# Supplementary Note: Stepwise Swaps in a Nanobody Against a DUF3168 Domain-Containing Protein

The target is a DUF3168 domain-containing protein, and the binder is a nanobody.

Target sequence: MIDVESQIYTPIAVALRETFPGIDVSGEYVKAPSAFPHVSIVEQDNYPTLEHLSTSDKEQFATLMYEVNVYSNKSTSKKSQCRNIMKVIDDLMYQRNFTRISLSPIPNLENASIYRLVARYRAETDGTNLYRR

Starting binder sequence: QVQLQESGGGLVQPGGSLRLSCAASGRNFSIAIMSWFRQAPGKEREFVATALGVTGEMFYADSVQGRFTVSRDNAKNTVYLQMNSLKPEDTAVYYCAIREILPSNKLEIYWGQGTQVTVSS

Structure prediction before any mutation:
């Protein structure tokens, strides 16, 4: 099975920390980040690919889904900061054969000074390799 | 193997311009992330500019936004940094960096040897 922590999360986290000094990167969702900019990169539930559900000999294909949240409170440039961070993530996800299936801002009604951008990524895996859909 | 060759540094007066080049060889980097970093004496290396491979978009550190322009020529495997309106605080060694994910899933970063930029009157 793919070790998603070492093969997906860690390379992205390293690249972000090199590019954006002081960026706070987490492999777990944080409802209300206290340090900014903040990024969470979280694997969502896996689903077996339908054409492989009935195989008793278990050549397994699964859909890997990631949700990426980027938060900024930078007073006059929070939107561009989130966008630049997401651009790096998007390029690295593409290199790993992920497709971005959504990108949208999410309002923060509790604190309007915080801008939040959410993306979702999908790839298929056979347990060893990643394949673009 | 992979080699990065930087050029274009030098001494320039405040308000002047320089264009840096970094030619890569050994592999095609058309989708890789190409970046410029700099290190001033007594300071840590800092990000300057990035040219993304997949989208072709660029972004910059706040300190150089509006003065510097990064570009790339994928046919020549080369990234450029046009530096305008140079200030004494831009004095540093400038490094080219190329970042890719290998088939082994390892993130690699390749660094040039650096080129000195000095801005003084």
């Amino acid at each position: 099975m793919i070790d998603v922590e070492s093969q997906i999360y860690t390379p992205i986290a390293v690249a972000l920390r090199e590019t954006f000094p002081g960026i706070d990167v987490s492999g777990e969702y944080v409802k209300a980040p206290s340090a900014f900019p903040h990024v969470s990169i979280v694997e969502q539930d896996n689903y077996p690919t339908l054409e492989h559900l009935s195989t008793s000999d278990k050549e397994q294909f699964a859909t890997l889904m990631y949700e990426v949240n980027v938060y900024s409170n930078k007073s006059t440039s929070k939107k561009s900061q989130c966008r630049n961070i997401m651009k790096v993530i998007d390029d690295l996800m593409y290199q790993r054969n992920f497709t971005r299936i959504s990108l949208s801002p999410i309002p923060n009604l509790e604190n309007a000074s915080i801008y939040r951008l959410v993306a979702r990524y999908r790839a298929e895996t056979d347990g060893t390799n990643l394949y673009r859909r | 193997q992979v080699q990065l060759q930087e050029s274009g540094g030098g001494l320039v007066q405040p308000g002047g311009s320089l264009r840096l080049s970094c030619a890569a060889s050994g592999r095609n980097f058309s989708i890789a992330i190409m970046s410029w970093f700099r290190q001033a004496p007594g300071k840590e290396r800092e990000f300057v500019a990035t040219a993304l491979g997949v989208t072709g978009e660029m972004f910059y550190a706040d300190s150089v936004q509006g003065r510097f322009t990064v570009s790339r020529d994928n046919a020549k495997n080369t990234v450029y940094l046009q530096m305008n309106s140079l200030k004494p605080e831009d004095t540093a060694v400038y490094y080219c960096a190329i970042r890719e994910i290998l088939p082994s899933n390892k993130l690699e970063i390749y660094w040039g040897q650096g080129t000195q930029v000095t801005v003084s009157s």

Every structure and every outcome below is a structure prediction model's computed view of the interface, not a laboratory measurement.

## Step 1: L52H and T55H

Residues are numbered sequentially along each chain. Both swaps fall in the binder's CDR2. In the starting design, the first current lead, L52 rests against the target's K87 and D91, while T55 only grazes D90 and D91. The L52H/T55H variant binds the target far worse, by prediction. The model no longer places either histidine reliably, so there are no new contacts to read. A likely factor is the loss of leucine's nonpolar side chain at position 52, though the pair cannot be separated. The lead is unchanged.

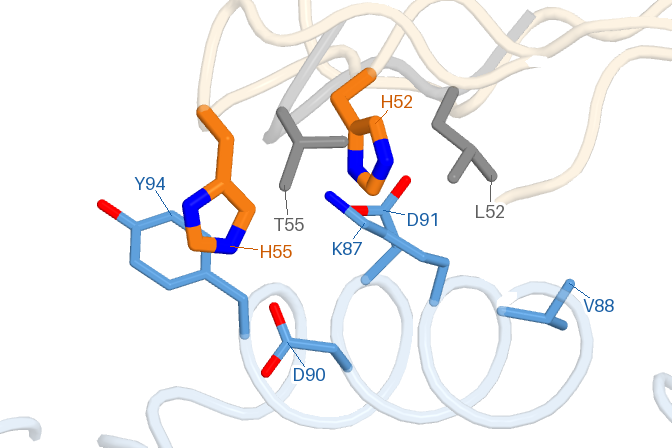
Close-up of L52H and T55H, with the old side chains in gray, the new ones in orange and target residues K87, V88, D90, D91 and Y94 in blue. Only one of the repeated predictions is pictured each time, with dashes for its possible hydrogen bonds; the description keeps to bonds found in a majority of the models.

## Step 2: F59N and I101M

F59, in CDR2, covers the target's T19, F20, N84 and V88. I101, in CDR3, sits against L92 and R96, and its backbone hydrogen-bonds to Q95. Computed F59N with I101M vs. the current lead; outcome strongly negative for binding. The predicted complex loses its definite arrangement. Asparagine is smaller and more polar than phenylalanine, so it probably makes a poorer partner for F20 and V88. I101M may contribute too; nothing here isolates it. The starting design remains the lead.

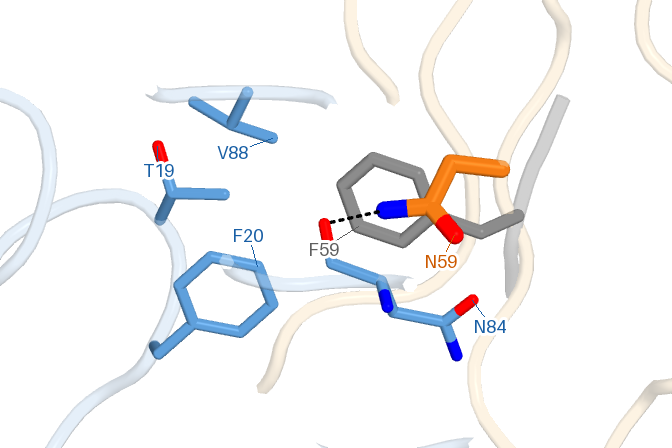
Close-up of F59N with target residues T19, F20, N84 and V88.

## Step 3: G53S and F59T

Both positions are in CDR2. G53 makes only slight contact with the target's D91, whereas F59 is the broad aromatic contact on T19, F20, N84 and V88. Here's the takeaway for G53S and F59T: predicted binding deteriorates sharply. Again the model gives no dependable placement for the new side chains. Threonine, like asparagine, offers much less nonpolar surface than phenylalanine, which is a plausible reason, although G53S changes at the same time. Neither swap is kept.

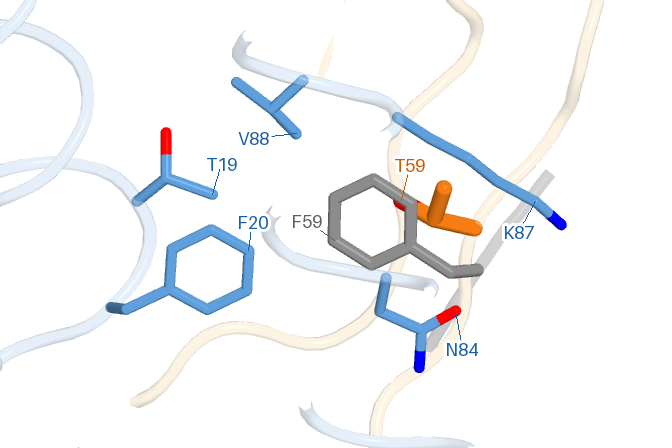
Close-up of F59T with target residues T19, F20, N84, K87 and V88.

## Step 4: T55K and F59W

T55 lightly touches the target's D90 and D91, and F59 holds its position over T19, F20, N84 and V88. This time the replacement at 59 is also aromatic, and the lysine at 55 brings a positive charge near two aspartates. The T55K/F59W variant binds the target much worse, the model predicts. The interface is not confidently resolved. Tryptophan keeps the aromatic character but is larger, so the site at 59 may be sensitive to size as well as polarity. The lysine's share is unknown, and the lead stands.

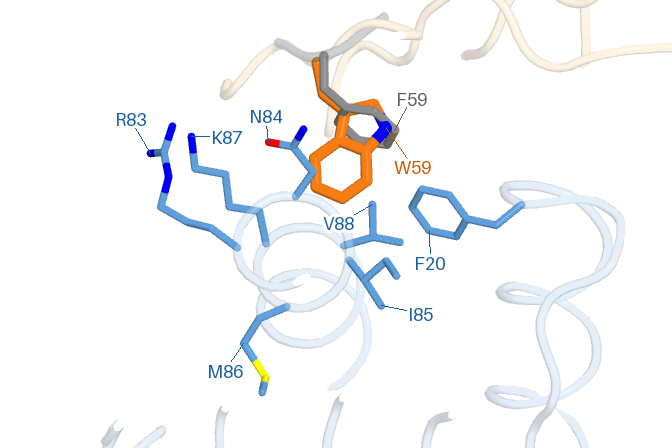
Close-up of F59W with target residues F20, R83, N84, I85, M86, K87 and V88.

## Step 5: I33Y and N105E

I33, in CDR1, lies against the target's D91 and L92. N105, in CDR3, hydrogen-bonds to Q7 and R96 and also leans on both. Computed I33Y with N105E vs. the current lead; outcome strongly negative for binding. The model cannot settle on a binding arrangement. The contacts don't explain this: glutamate's negative charge should, if anything, suit R96. Tyrosine is bulkier and more polar than isoleucine, which may matter beside L92. The lead keeps both original residues.

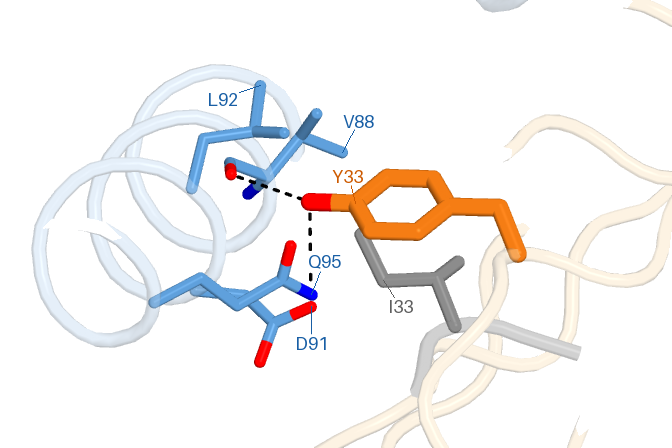
Close-up of I33Y with target residues V88, D91, L92 and Q95.

## Step 6: L52D and N105Y

L52 contacts the target's K87 and D91 from CDR2; N105 bonds to Q7 and R96 from CDR3. One swap introduces a negative charge, the other a large aromatic ring. Here's the takeaway for L52D and N105Y: predicted binding drops steeply. No trustworthy contacts survive for either new residue. Aspartate next to D91 puts like charges close together, a possible cause, although K87 could partly offset it. The tyrosine may be just as responsible. The lead does not change.

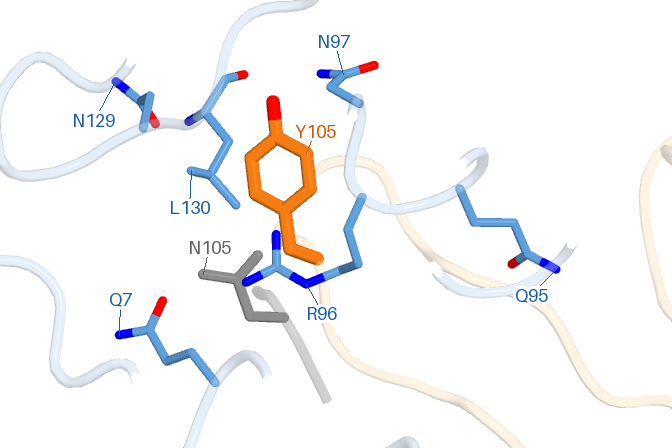
Close-up of N105Y, laid onto the earlier design's pose, with target residues Q7, Q95, R96, N97, N129 and L130.

## Step 7: T55V and I109Q

T55 only brushes the target's D90 and D91. I109, late in CDR3, makes a similarly faint contact with E18. The T55V/I109Q variant binds the target worse, probably, on the computed ranking. Here the pose can be read. V55 forms a backbone hydrogen bond to D91 and nestles against D91 and Y94, while Q109 hydrogen-bonds to E18. Elsewhere, the binder's R99 gives up its salt bridge with E18. Since the new residues gain contacts, the local picture doesn't account for the result; the lost salt bridge is only a candidate. The swaps are dropped.

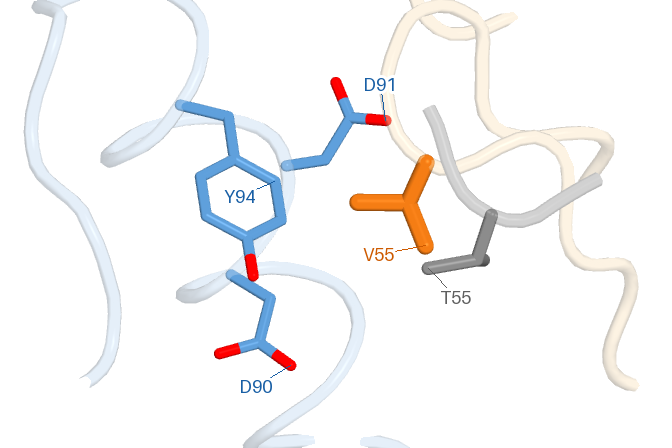
Close-up of T55V with target residues D90, D91 and Y94.

## Step 8: T55R and I101D

T55 sits loosely by the target's D90 and D91. I101 presses on L92 and R96 and uses its backbone to hydrogen-bond to Q95. Computed T55R with I101D vs. the current lead; outcome strongly negative for binding. The predicted interface becomes too uncertain to interpret. Aspartate replaces a nonpolar side chain with a charged one beside L92, which is a likely liability. Arginine's charge would seem to suit the aspartates near 55, but this pair cannot test that alone. The starting design is still the lead.

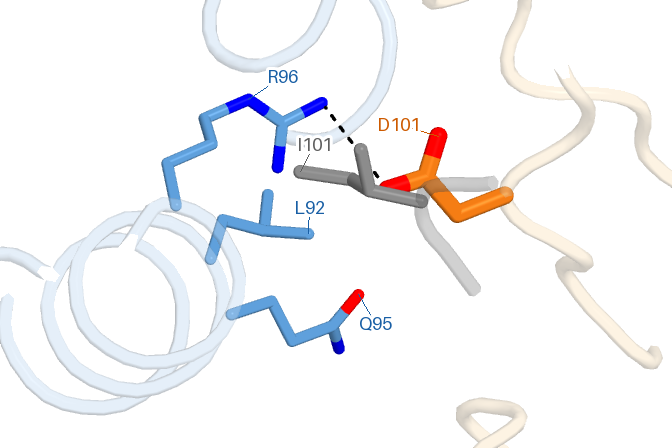
Close-up of I101D with target residues L92, Q95 and R96.

## Step 9: I31L and N105G

I31, in CDR1, just reaches the target's Q95. N105, in CDR3, has hydrogen bonds and close contact with Q7 and R96, all of which depend on a side chain that glycine lacks. Here's the takeaway for I31L and N105G: predicted binding improves. L31 still makes only a light contact with Q95, and G105 lies loosely near S6, Q7, P11 and R96. R99 gains a hydrogen bond to the backbone of A15. Glycine's small size may let CDR3 settle better, but the pair is untested separately. Both swaps carry forward in a new lead.

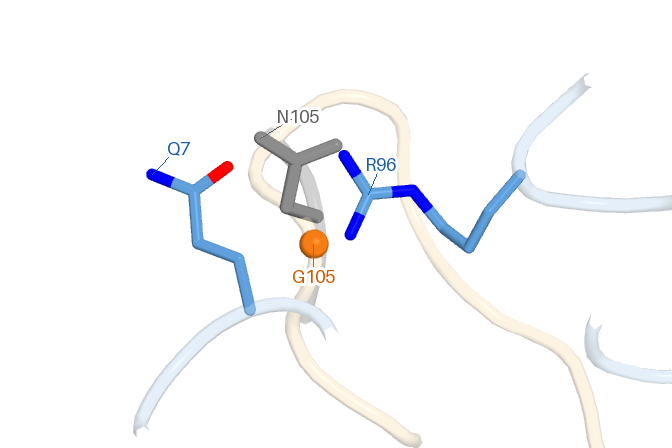
Close-up of N105G with target residues Q7 and R96.

## Step 10: I33V and L52Y

I33 lies on the target's D91 and L92, and L52 on K87 and D91. Valine is a modest trim of isoleucine; tyrosine is a much larger change from leucine. The I33V/L52Y variant binds the target far worse, according to the prediction. The model offers no firm placement for either. Tyrosine's greater bulk and polarity at 52 is one possible reason, yet a contribution from the shorter valine can't be excluded. The lead from the I31L and N105G step stays in place.

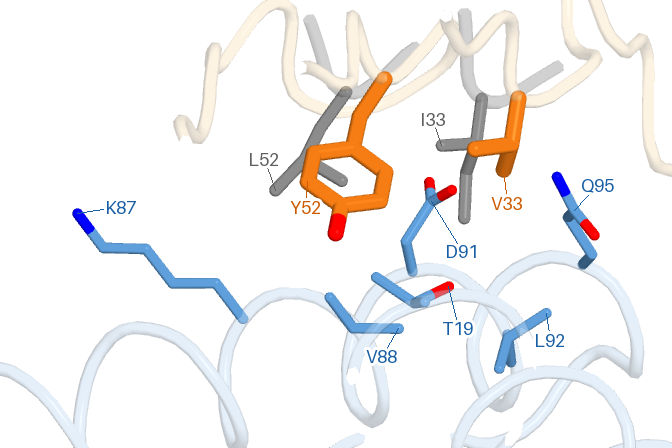
Close-up of L52Y and I33V with target residues T19, K87, V88, D91, L92 and Q95.

## Step 11: G53E and V54N

In the lead, the backbones of both G53 and V54 hydrogen-bond to the target's D91, and V54 also touches D91 and Y94. Computed G53E with V54N vs. the current lead; outcome negative for binding. Both backbone bonds persist, and N54 adds a hydrogen bond to D90 while keeping its neighbors. R99 loses its bond to the backbone of A15. Glutamate brings negative charge toward the D90 and D91 pair, so repulsion may outweigh the added bond. Neither swap is retained.

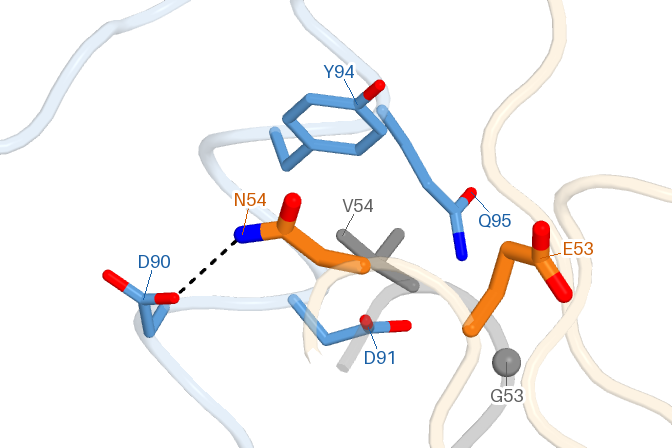
Close-up of V54N and G53E with target residues D90, D91, Y94 and Q95.

## Step 12: V54L and L107V

V54 meets the target's D91 and Y94 and bonds to D91 through its backbone. L107, in CDR3, fills in against P11, V14 and A15. Both swaps exchange one nonpolar side chain for another. Here's the takeaway for V54L and L107V: predicted binding falls sharply. The pose dissolves into uncertainty. Leucine's extra size at 54 may be unwelcome, but the contacts can't show whether that or the shorter valine at 107 does the damage. The lead is unaltered.

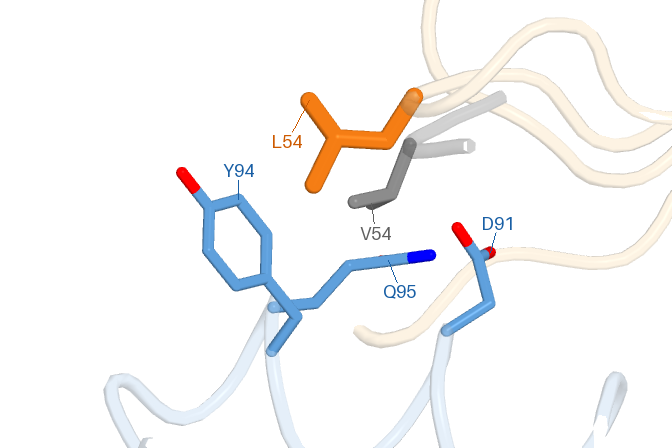
Close-up of V54L with target residues D91, Y94 and Q95.

## Step 13: V54A and I101F

V54 again starts with its D91 backbone bond and its contact with D91 and Y94; I101 starts against L92 and R96, with a backbone bond to Q95. The V54A/I101F variant binds the target better, probably, in the model's estimate. A54 keeps the backbone bond and still touches Y94. F101 keeps its backbone bond too, and now spreads over P11, L92, Q95 and R96. R99 exchanges hydrogen bonds to T19 and the A15 backbone for contact with A15, and L107 shifts from V14 toward L92. Phenylalanine's larger nonpolar surface is the likeliest benefit, though A54 may help. Both swaps join the lead.

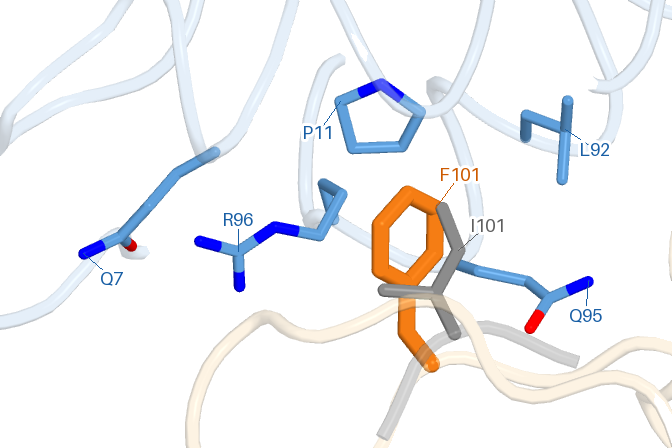
Close-up of I101F with target residues Q7, P11, L92, Q95 and R96.

## Step 14: I33K and L107F

I33 touches the target's D91 and L92; L107 now touches P11 and L92. Computed I33K with L107F vs. the current lead; outcome strongly negative for binding. Neither new side chain gets a reliable position. Lysine could attract D91, but it puts a charge where a nonpolar residue met L92, which may cost more. The larger phenylalanine at 107 is an equally open suspect. The lead keeps I33 and L107.

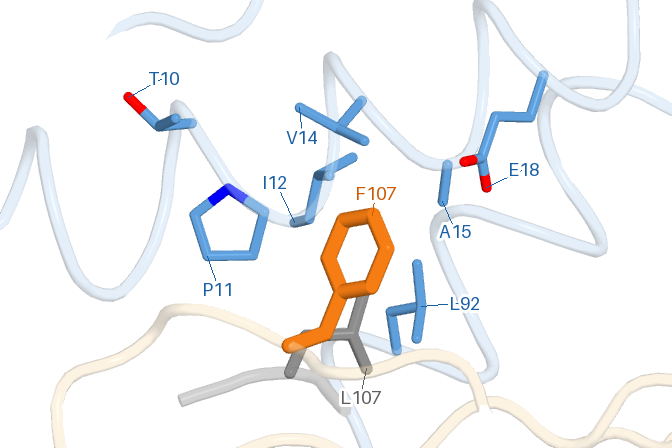
Close-up of L107F, laid onto the earlier design's pose, with target residues T10, P11, I12, V14, A15, E18 and L92.

## Step 15: E57G and R99L

E57, in CDR2, forms a salt bridge with the target's K87 and lies along it. R99, in CDR3, touches A15 and forms a salt bridge with E18. Here's the takeaway for E57G and R99L: predicted binding improves. G57 has no lasting contact, and L99 stays on A15. The binder's R45 takes up a salt bridge with E18, F37 reaches T19, and T55 meets Y94. F47 and F59 let go of T19, and L107 leaves L92. Leucine suits nonpolar A15, and R45 may compensate for the lost charge at 99; E57G's effect is not isolated. Both swaps enter the lead.

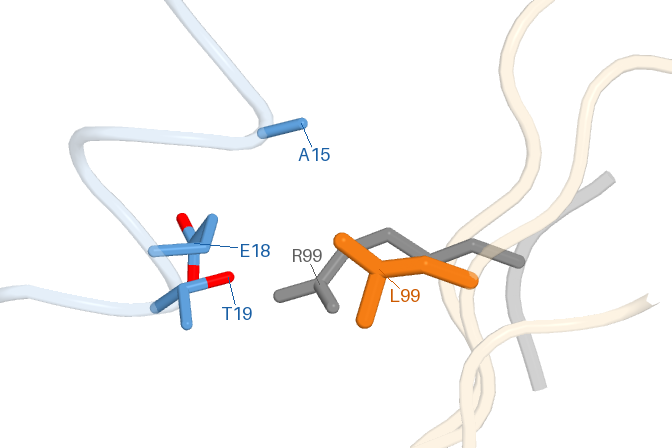
Close-up of R99L with target residues A15, E18 and T19.

## Step 16: I33Y and A54R

I33 holds its place on the target's D91 and L92. A54 bonds to D91 through its backbone and touches Y94. The I33Y/A54R variant binds the target far worse, the prediction suggests. The model again loses a confident interface. Arginine's charge should favor nearby D90 and D91, so charge alone doesn't explain the result; its bulk in place of alanine may be the problem, as may the tyrosine. Neither swap is adopted.

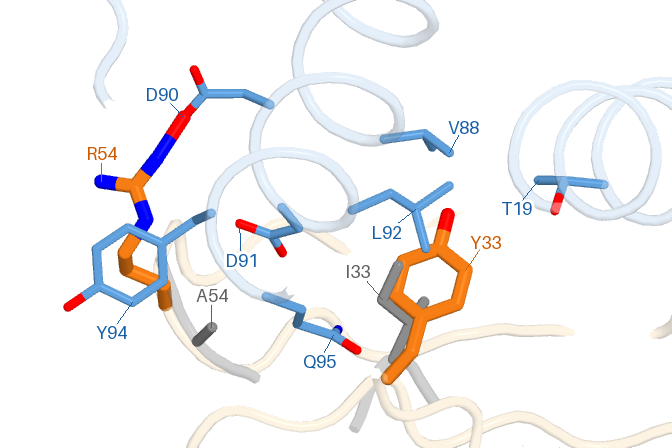
Close-up of I33Y and A54R with target residues T19, V88, D90, D91, L92, Y94 and Q95.

## Final design

The best design overall is the lead from the E57G and R99L step. It carries I31L, V54A, E57G, R99L, I101F and N105G, and is predicted to bind far better than the starting design, with a confident modelled interface.

Final binder sequence: QVQLQESGGGLVQPGGSLRLSCAASGRNFSLAIMSWFRQAPGKEREFVATALGATGGMFYADSVQGRFTVSRDNAKNTVYLQMNSLKPEDTAVYYCAILEFLPSGKLEIYWGQGTQVTVSS

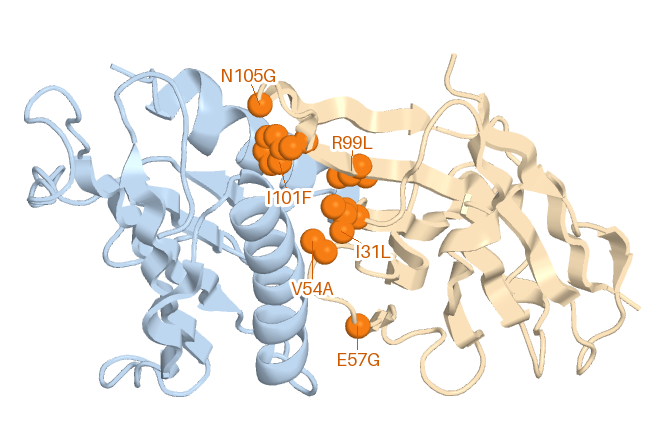
The whole final complex, with the target in pale blue, the binder in pale orange and the side chains that differ from the start as orange spheres.

## What this target wants from a binder

The predictions favor a mostly nonpolar binder surface, supported by a few polar contacts at its edges. F59 lies over the target's F20, N84, K87 and V88, and asparagine, threonine and tryptophan all fare far worse there. I33 against D91 and L92, L52 against K87 and D91, and L107 against P11, V14 and A15 also look best left alone. Every replacement tried at these positions came with a second swap, so the case for each is strong but not proven.

Position 101 favors phenylalanine, which reaches P11, I12, L92, Q95 and R96; methionine and aspartate both appear in variants that fail badly. Position 99 accepts leucine against A15, provided something else can meet E18, as R45 does in the final model. Position 54 favors a small residue: alanine sits in an improved design, while asparagine, leucine and arginine do not. Position 105 favors glycine over asparagine, glutamate or tyrosine, even at the cost of hydrogen bonds.

Polar contacts still have a place. D62 pairs with K74, and the backbone at 54 and the threonine at 55 both bond to D91. None of the histidine, lysine, valine or arginine variants at 55 improves on threonine, despite the attraction a positive charge might offer D90 and D91.

What to avoid, then, is polar or charged replacement of the nonpolar contacts, added bulk at 54 and 105, and the assumption that one more hydrogen bond or salt bridge must help. Two of the improved designs give up such bonds at the swapped positions and are still predicted to bind better.